# Minibinder replacements against a putative mannose-6-phosphate isomerase

The target was a putative mannose-6-phosphate isomerase from metagenomes, possibly a single domain of it.

Target sequence: MEKIERRWGYEEILVNNEEYCCKILRIEKGKGCSYHYHPVKKETWIPWGGSIRVNIKGSEFILTEPYTLNPSTPHTFYGLTEGAILEISTHHDDNDLVRLKEDVYE

Starting binder: QSKREARELARAVRKVFRIAEKEGDSKEYKKRLARALLRLYEVLKKIYGEEWTKEYGEGLLAWIAKVLR

Here is the predicted structure of the unmutated complex.
């Protein structure tokens, strides 16, 4: 299983192929990702555990059921507790990302 | 991971992916998604073990139980 470290926690890549991608986003308490969107990628966030607050186009709520993010939908997540999201999406393309907040990651 | 396990995981993920893509809101849609997610959970448990899968997996199981109630 591939593991990718992030500033907010890490990702566990379960499946990654030409058609779709499945990963677990493991989120530390008090941390979250950049506010960003994907012009092409469609993804579904499925609650895995803990209390994760999400912001989707300005609407903030705790993720308690599957939620689908259509392409070009700005979003971020934040760990109210340590927790996790199961993400299932279309194929990932490195050029398919627009950050709206200027957080730096590698 | 054996070739058989990797193929089993990919099939379970693809099933969830296909259902989620449809973006339904009906009770039938949610039940179909919940059953596919339960299968994926069981496959993950088989491949990665109960301890790894149970860590935080309770949010998913709670939603599945609510939907299939």
């Amino acid at each position: 299983m591939e593991k990718i470290e992030r500033r907010w926690g890490y990702e566990e890549i379960l499946v990654n192929n030409e058609e779709y991608c499945c990963k677990i986003l493991r989120i530390e308490k008090g941390k979250g990702c950049s506010y960003h969107y994907h012009p092409v990628k469609k993804e579904t966030w499925i609650p895995w555990g803990g209390s994760i607050r999400v912001n989707i186009k300005g609407s903030e709520f705790i993720l308690t059921e599957p939620y689908t993010l259509n392409p070009s939908t700005p979003h971020t997540f934040y760990g109210l507790t340590e927790g996790a999201i199961l993400e299932i999406s279309t194929h990932h393309d490195d050029n398919d990302l627009v950050r709206l907040k200027e957080d730096v990651y590698e | 991971q054996s070739k058989r396990e990797a193929r089993e995981l990919a099939r379970a993920v693809r099933k969830v992916f296909r259902i989620a893509e449809k973006e339904g809101d009906s009770k039938e849609y949610k039940k179909r998604l919940a059953r596919a997610l339960l299968r994926l959970y069981e496959v993950l448990k088989k491949i990665y073990g109960e301890e790894w899968t149970k860590e935080y997996g309770e949010g998913l199981l709670a939603w599945i139980a609510k939907v299939l109630r």

All structures and binding changes came from computational predictions, and none was measured.

## F17Y, E21Y, L37R and E58D

Binder F17 lay against target Y20, I88, S89 and T90. Binder E21, L37 and E58 respectively hydrogen-bonded to target K42, touched I46 and grazed W48. In the model, the replacements appeared to leave the binder far worse at binding. Y17 lost target Y20 and I88, and R37 brought a charge against hydrophobic target I46. Either could have been costly.

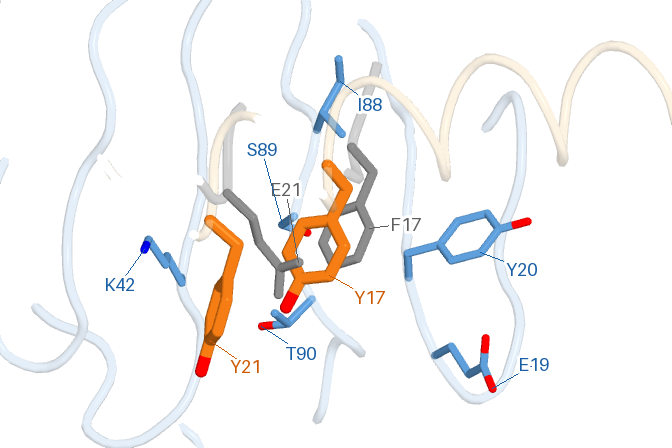
F17Y and E21Y near target Y20, K42 and I88, with old side chains gray, new ones orange and target residues blue. Dashes in these pictures mark polar contacts in a single prediction; a bond that most other predictions lack is treated as absent in the text.

## Y56F

Binder loop residue Y56 touched target R26, W48, E82 and A84, hydrogen-bonding to E82 and, backbone to backbone, to G49. The Y56F variant would be expected to bind about as tightly as the parent. F56 kept the target W48 contact and G49 bond but lost the E82 bond, suggesting that the hydroxyl was dispensable.

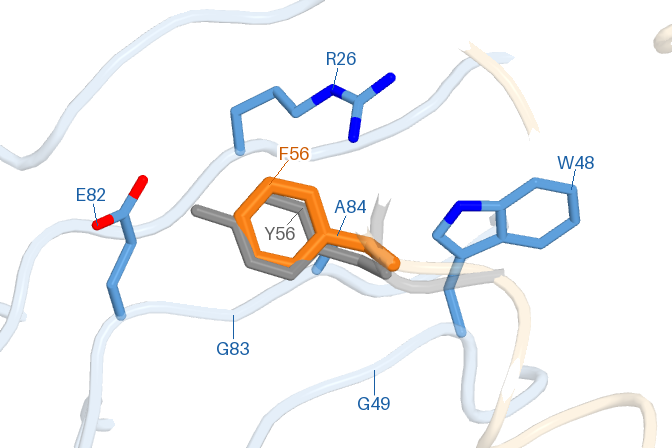
Y56F beside target W48, G49 and E82.

## A10K

Binder A10, in helix 1, formed a backbone hydrogen bond with target Y20. A10K rendered the binder neither more nor less potent in the prediction. Lysine preserved the bond and reached target V15, a contact that apparently added little.

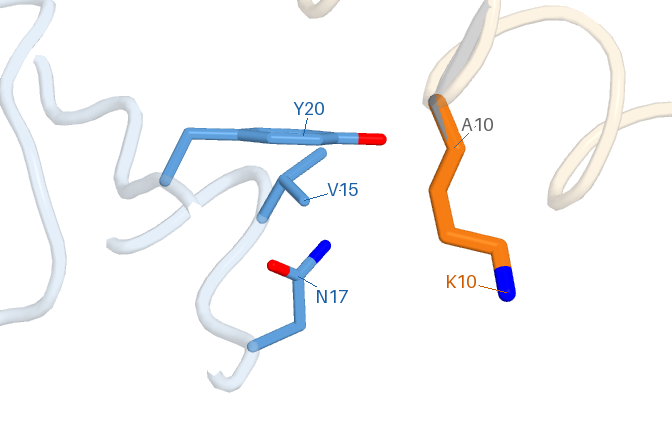
A10K near target V15, N17 and Y20.

## V67A

Binder V67, in helix 4, had no consistent contact with the target. For the V67A variant, predicted affinity improved, and it became the parent. A67 also stayed clear of the target, and binder L60 lost its backbone bond to target P47. The contacts did not explain the gain.

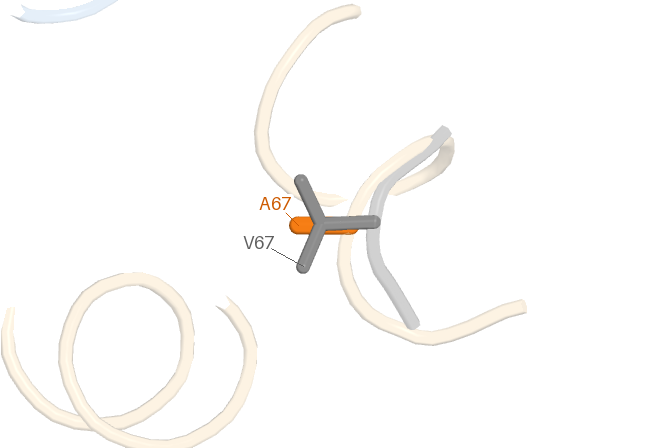
V67A, with no target residue near enough to draw.

## Y56L

In the new parent, binder Y56 touched target W48, G49, E82 and G83, with its hydrogen bonds intact. Y56L appeared to leave the modelled binder worse at binding. Leucine held the target G49 bond but lost the E82 bond and W48 contact. Since phenylalanine had been tolerated, the missing ring probably mattered more than the hydroxyl in this setting.

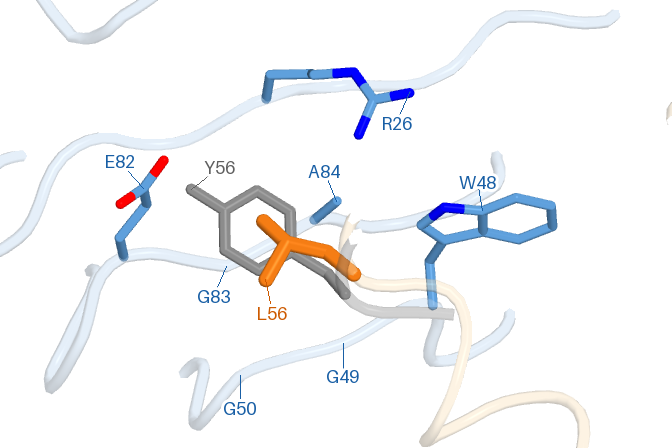
Y56L among target W48, G49, E82 and G83.

## A10P, L37E, L40F and E55D

Binder A10 bonded to target Y20, while binder L37 and L40 touched target I46 and, faintly, L86. Binder E55 made backbone hydrogen bonds with target R26 and W48. One would expect this variant to bind much more weakly than the parent. F40 gained packing on target C22 and L86, and D55 kept its bonds, but P10 lost the target Y20 bond. Proline may have distorted helix 1, and charged E37 was probably a poor partner for target I46.

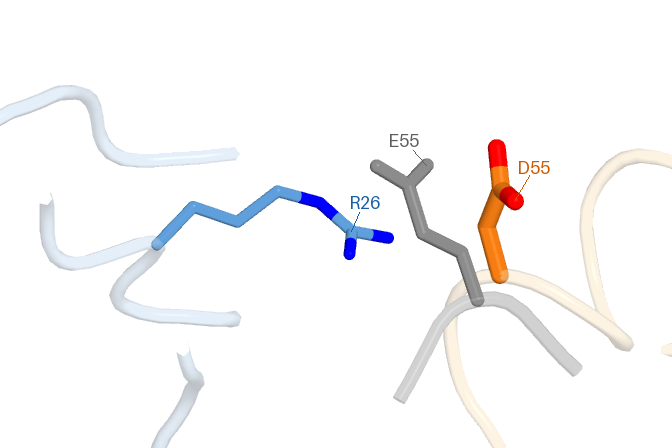
E55D beside target R26.

## E55R

Binder E55 sat in the loop, bonded through backbone atoms to target R26 and W48. E55R left predicted potency essentially unchanged. Both bonds survived, although arginine placed a like charge near target R26. Their reliance on the backbone may explain why charge reversal was tolerated.

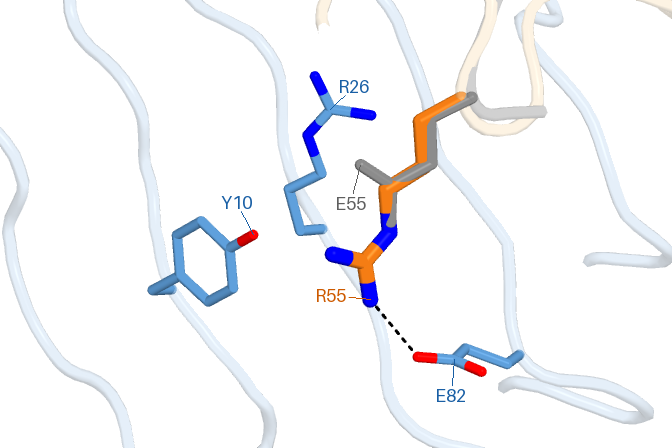
E55R near target Y10, R26 and E82.

## G57S

Binder G57, at the start of helix 4, only brushed target W48. For G57S, computed affinity held steady. Serine rested against that tryptophan, so there seemed to be room for a small side chain, though little benefit from it alone.

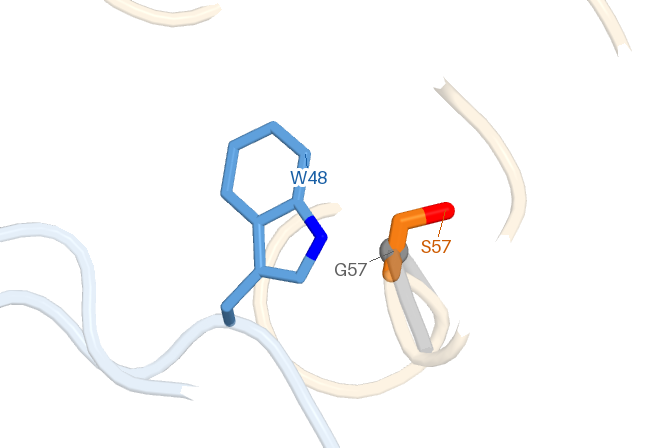
G57S beside target W48.

## E21R, E23R, Y48V and E55Q

Binder E21 and E23 engaged target K42 through a backbone hydrogen bond and a salt bridge, respectively. Binder Y48 covered target M1 and L14, and binder E55 bonded to target R26 and W48. In the model, the set appeared to leave the binder much worse at binding. R23 lost the salt bridge, V48 lost target L14, and Q55 lost its bonds. Adding arginines beside a target lysine may have compounded these losses.

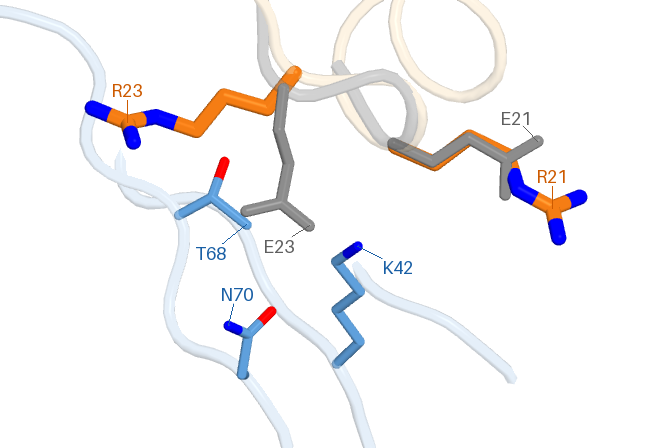
E23R and E21R near target K42, T68 and N70.

## R14A, L40Y, Y48E and W52S

Binder R14 touched target Y20, and binder L40 grazed target L86. Binder Y48 and W52 shared target M1 and L14, with W52 also touching I24 and hydrogen-bonding to E12. Far weaker binding than the parent's would be expected of this variant. No reliable binding arrangement emerged. Exchanging both aromatics for smaller polar residues plausibly stripped the cover from a hydrophobic target patch.

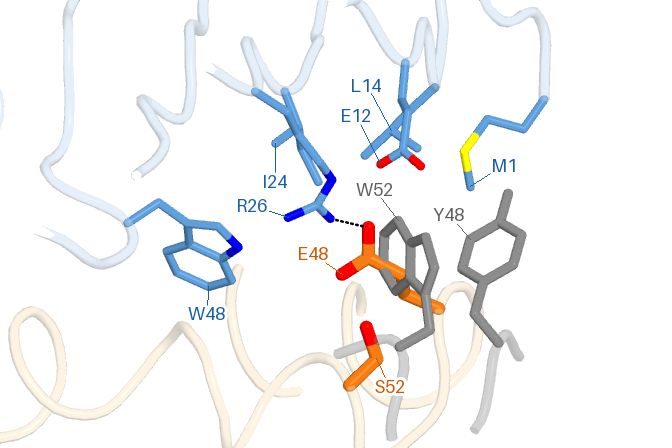
W52S and Y48E with target M1, E12, L14 and I24.

## A10W, Y56H, L60Q and W63Y

Binder A10 and Y56 bonded to target Y20 and G49, respectively. In helix 4, binder L60 packed against and backbone-bonded to target W48, and binder W63 lay on target E65 and P66. The replacements rendered the binder far less potent in the prediction. It shifted on the target, losing those bonds and the salt bridge to target K42. Bulky W10 or polar Q60 may have disturbed the fit, but neither was tested alone.

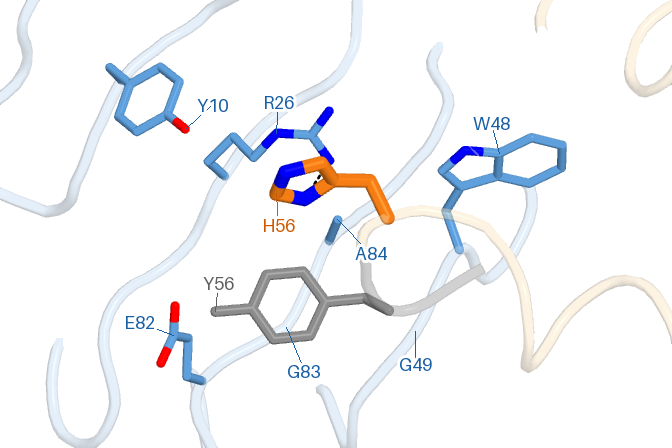
Y56H near target R26, W48 and G49.

## W52F, T53E, Y56A and L60A

Binder W52 spanned target M1, E12, L14 and I24, while binder T53, Y56 and L60 all touched target W48. For this variant, predicted affinity declined. F52, which has no side-chain hydrogen-bond donor, lost the bond to target E12, and E53 made no lasting contact. Backbone bonds from binder E55 and G59 also disappeared, suggesting that the smaller side chains had loosened the loop.

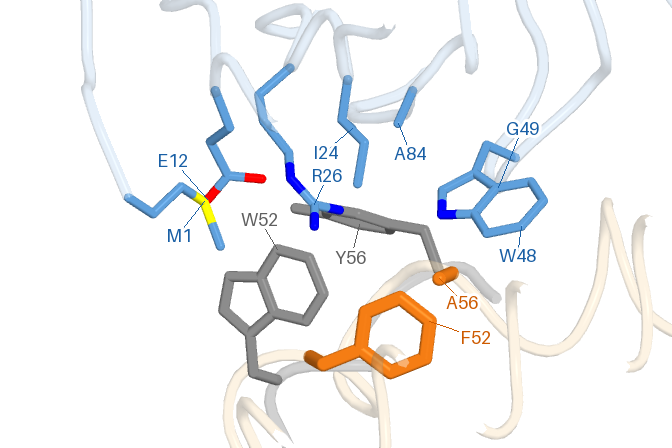
W52F and Y56A near target E12, I24 and W48.

## E23L, L37D, L44V and Y48A

Binder E23 paired with target K42. Along helix 2, binder L37 touched target I46, and binder L44 and Y48 met at target L14. The replacements appeared to leave the modelled binder far worse at binding. Its placement was too uncertain to assign contacts. Removing the salt-bridging acid while shrinking or charging the hydrophobic face of helix 2 probably cost too much at once.

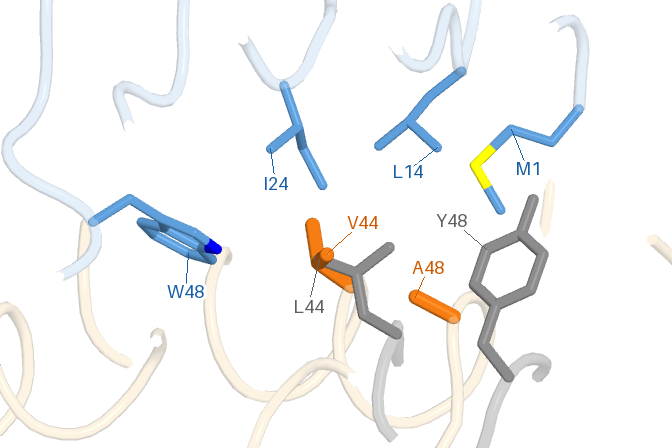
L44V and Y48A with target M1, L14 and W48.

## E58D

Binder E58, in helix 4, made only marginal contact with target W48. One would expect E58D to bind about as tightly as the parent. Aspartate kept the charge and remained peripheral, so it was probably not the main liability in the first round.

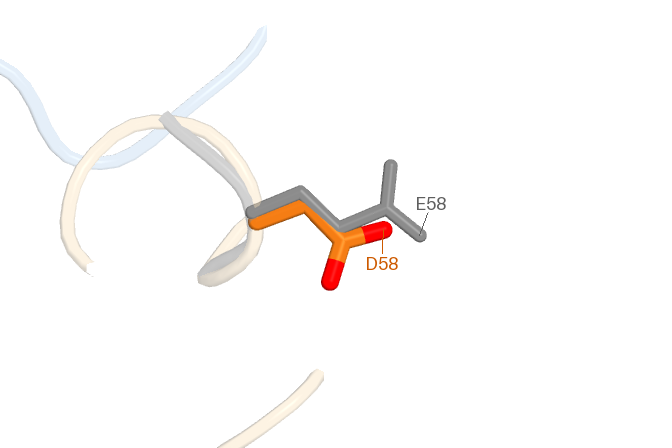
E58D, with no target residue within drawing range.

## V16T, F17L, Y48R and Y56K

Binder V16 and F17 shared target I88, binder Y48 covered target M1 and L14, and binder Y56 lay against target W48 and E82. The set rendered the binder much less potent in the model. The binder shifted, and R48 formed a salt bridge with target E12, but both R48 and K56 approached positively charged target R26. Repulsion and lost aromatic packing may have outweighed the new bridge.

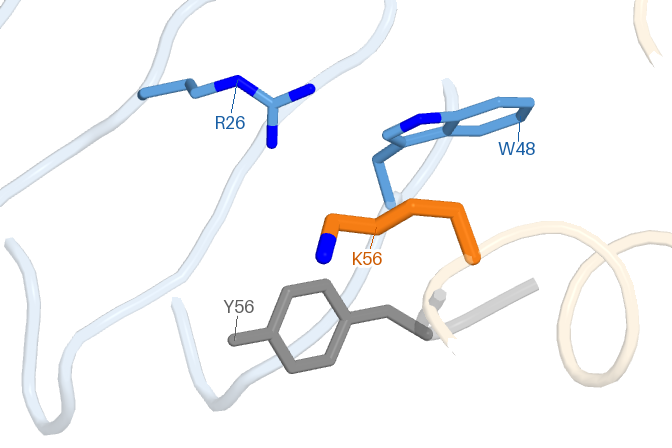
Y56K near target R26 and W48, with the parent superimposed on the variant.

## L37F, Y48F, E58K and W63R

Binder L37 touched target I46, binder Y48 touched target M1 and L14, binder E58 skimmed target W48, and binder W63 covered target E65 and P66. For this variant, computed affinity fell sharply. The complex could not be modelled with confidence, leaving the cause open. Crowding by F37 and loss of the tryptophan over target P66 were both candidates.

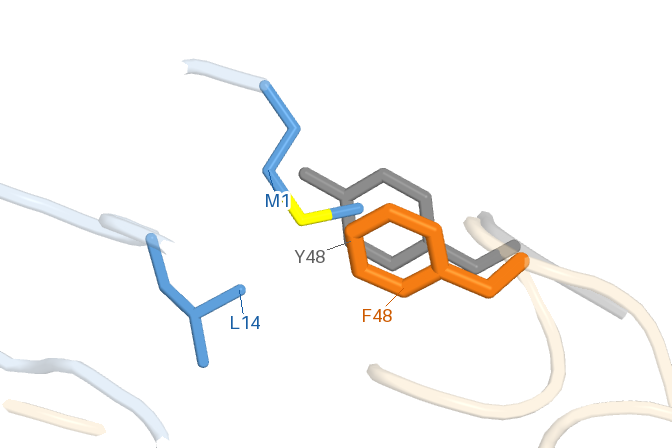
Y48F near target M1 and L14, with the variant superimposed on the parent.

## A20S, E23I, W52F and Y56L

Binder A20 touched target T44, binder E23 paired with target K42, and binder W52 and Y56 hydrogen-bonded to target E12 and G49, respectively. In the model, these replacements appeared to leave the binder worse at binding. S20 kept its contact, but the salt bridge and both bonds vanished, as did the backbone bonds of binder E55. The latter had also gone when W52F previously accompanied a smaller residue 56, hinting that these positions jointly supported the loop.

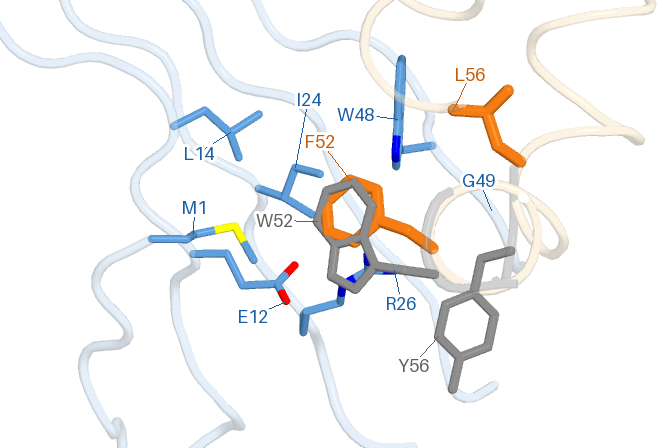
W52F and Y56L near target E12, I24, W48 and G49.

## L9R, K30L, L37G and L60I

Binder L9 rested on target L14 and V15, binder K30 grazed target E65, and binder L37 and L60 touched target I46 and W48, respectively. The variant would be expected to bind far more weakly than the parent. It docked differently, with R9 beside target R26 and W48 and the other replaced positions out of steady contact. Losing hydrophobic anchors on several helices may have undone the original orientation.

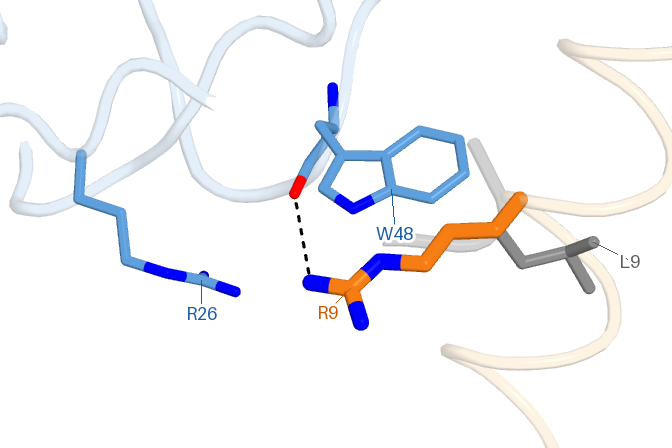
L9R near target R26 and W48, with the parent superimposed on the variant.

## E21Q, E55R, Y56L and G57S

Binder E21 bonded to target K42. Binder E55 bonded to target R26 and W48, binder Y56 touched target W48, G49, E82 and G83, and binder G57 brushed target W48. The replacements rendered the binder more potent in the prediction, and all were kept.

Q21 added packing on target K42. R55 retained its backbone bonds and, despite nearby target R26, gained a hydrogen bond to target Y10 and a salt bridge with E82. L56 kept the target G49 bond, and S57 lay against target W48. Individually, E55R and G57S had been neutral and Y56L detrimental. Removing the tyrosine may have freed target E82 for arginine while serine supplied contact with the tryptophan, but E21Q was never tested alone, so credit could not be assigned.

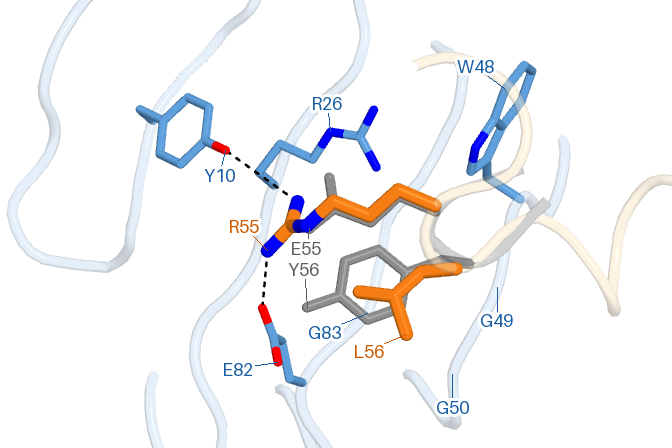
Y56L and E55R among target Y10, R26, W48 and E82.

## The final design and the target's preferences

The best design carried E21Q, E55R, Y56L, G57S and V67A. It was predicted to bind far better than the starting binder, with a confidently modelled interface.

Final binder: QSKREARELARAVRKVFRIAQKEGDSKEYKKRLARALLRLYEVLKKIYGEEWTKRLSEGLLAWIAKALR

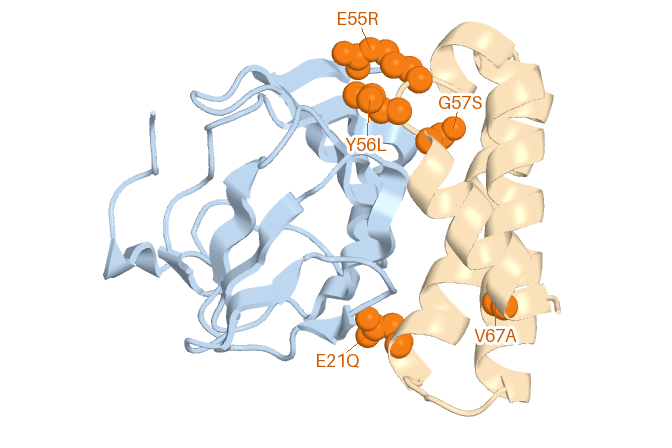
The final complex, with the target pale blue, the binder pale orange and side chains differing from the start as orange spheres.

The predictions favored hydrophobic coverage of the target's strands, although most of the evidence came from combined replacements. Binder L9, V13, V16 and F17 covered target L14, V15, Y20 and I88. Binder L37 met target I46, binder Y48 and W52 covered the patch around target M1, L14 and I24, and binder Y41, L60 and W63 lay over target W48 and P66.

The favored polar contacts were an acid at binder position 23 for target K42, tryptophan at 52 to bond with target E12, and backbone bonds from binder positions 55 to 60 to target R26, W48 and G49. Position 56 preferred an aromatic ring when changed alone, but leucine served alongside binder Q21, R55 and S57. Binder positions 10, 55, 57 and 58 tolerated the single replacements tried, and alanine was preferred to valine at 67.

The predictions argued against combinations that put charge on the hydrophobic face, shrank several anchors or removed the salt bridge to target K42. Every variant that replaced binder L37 or Y48 was predicted to bind far worse, though always with other changes present.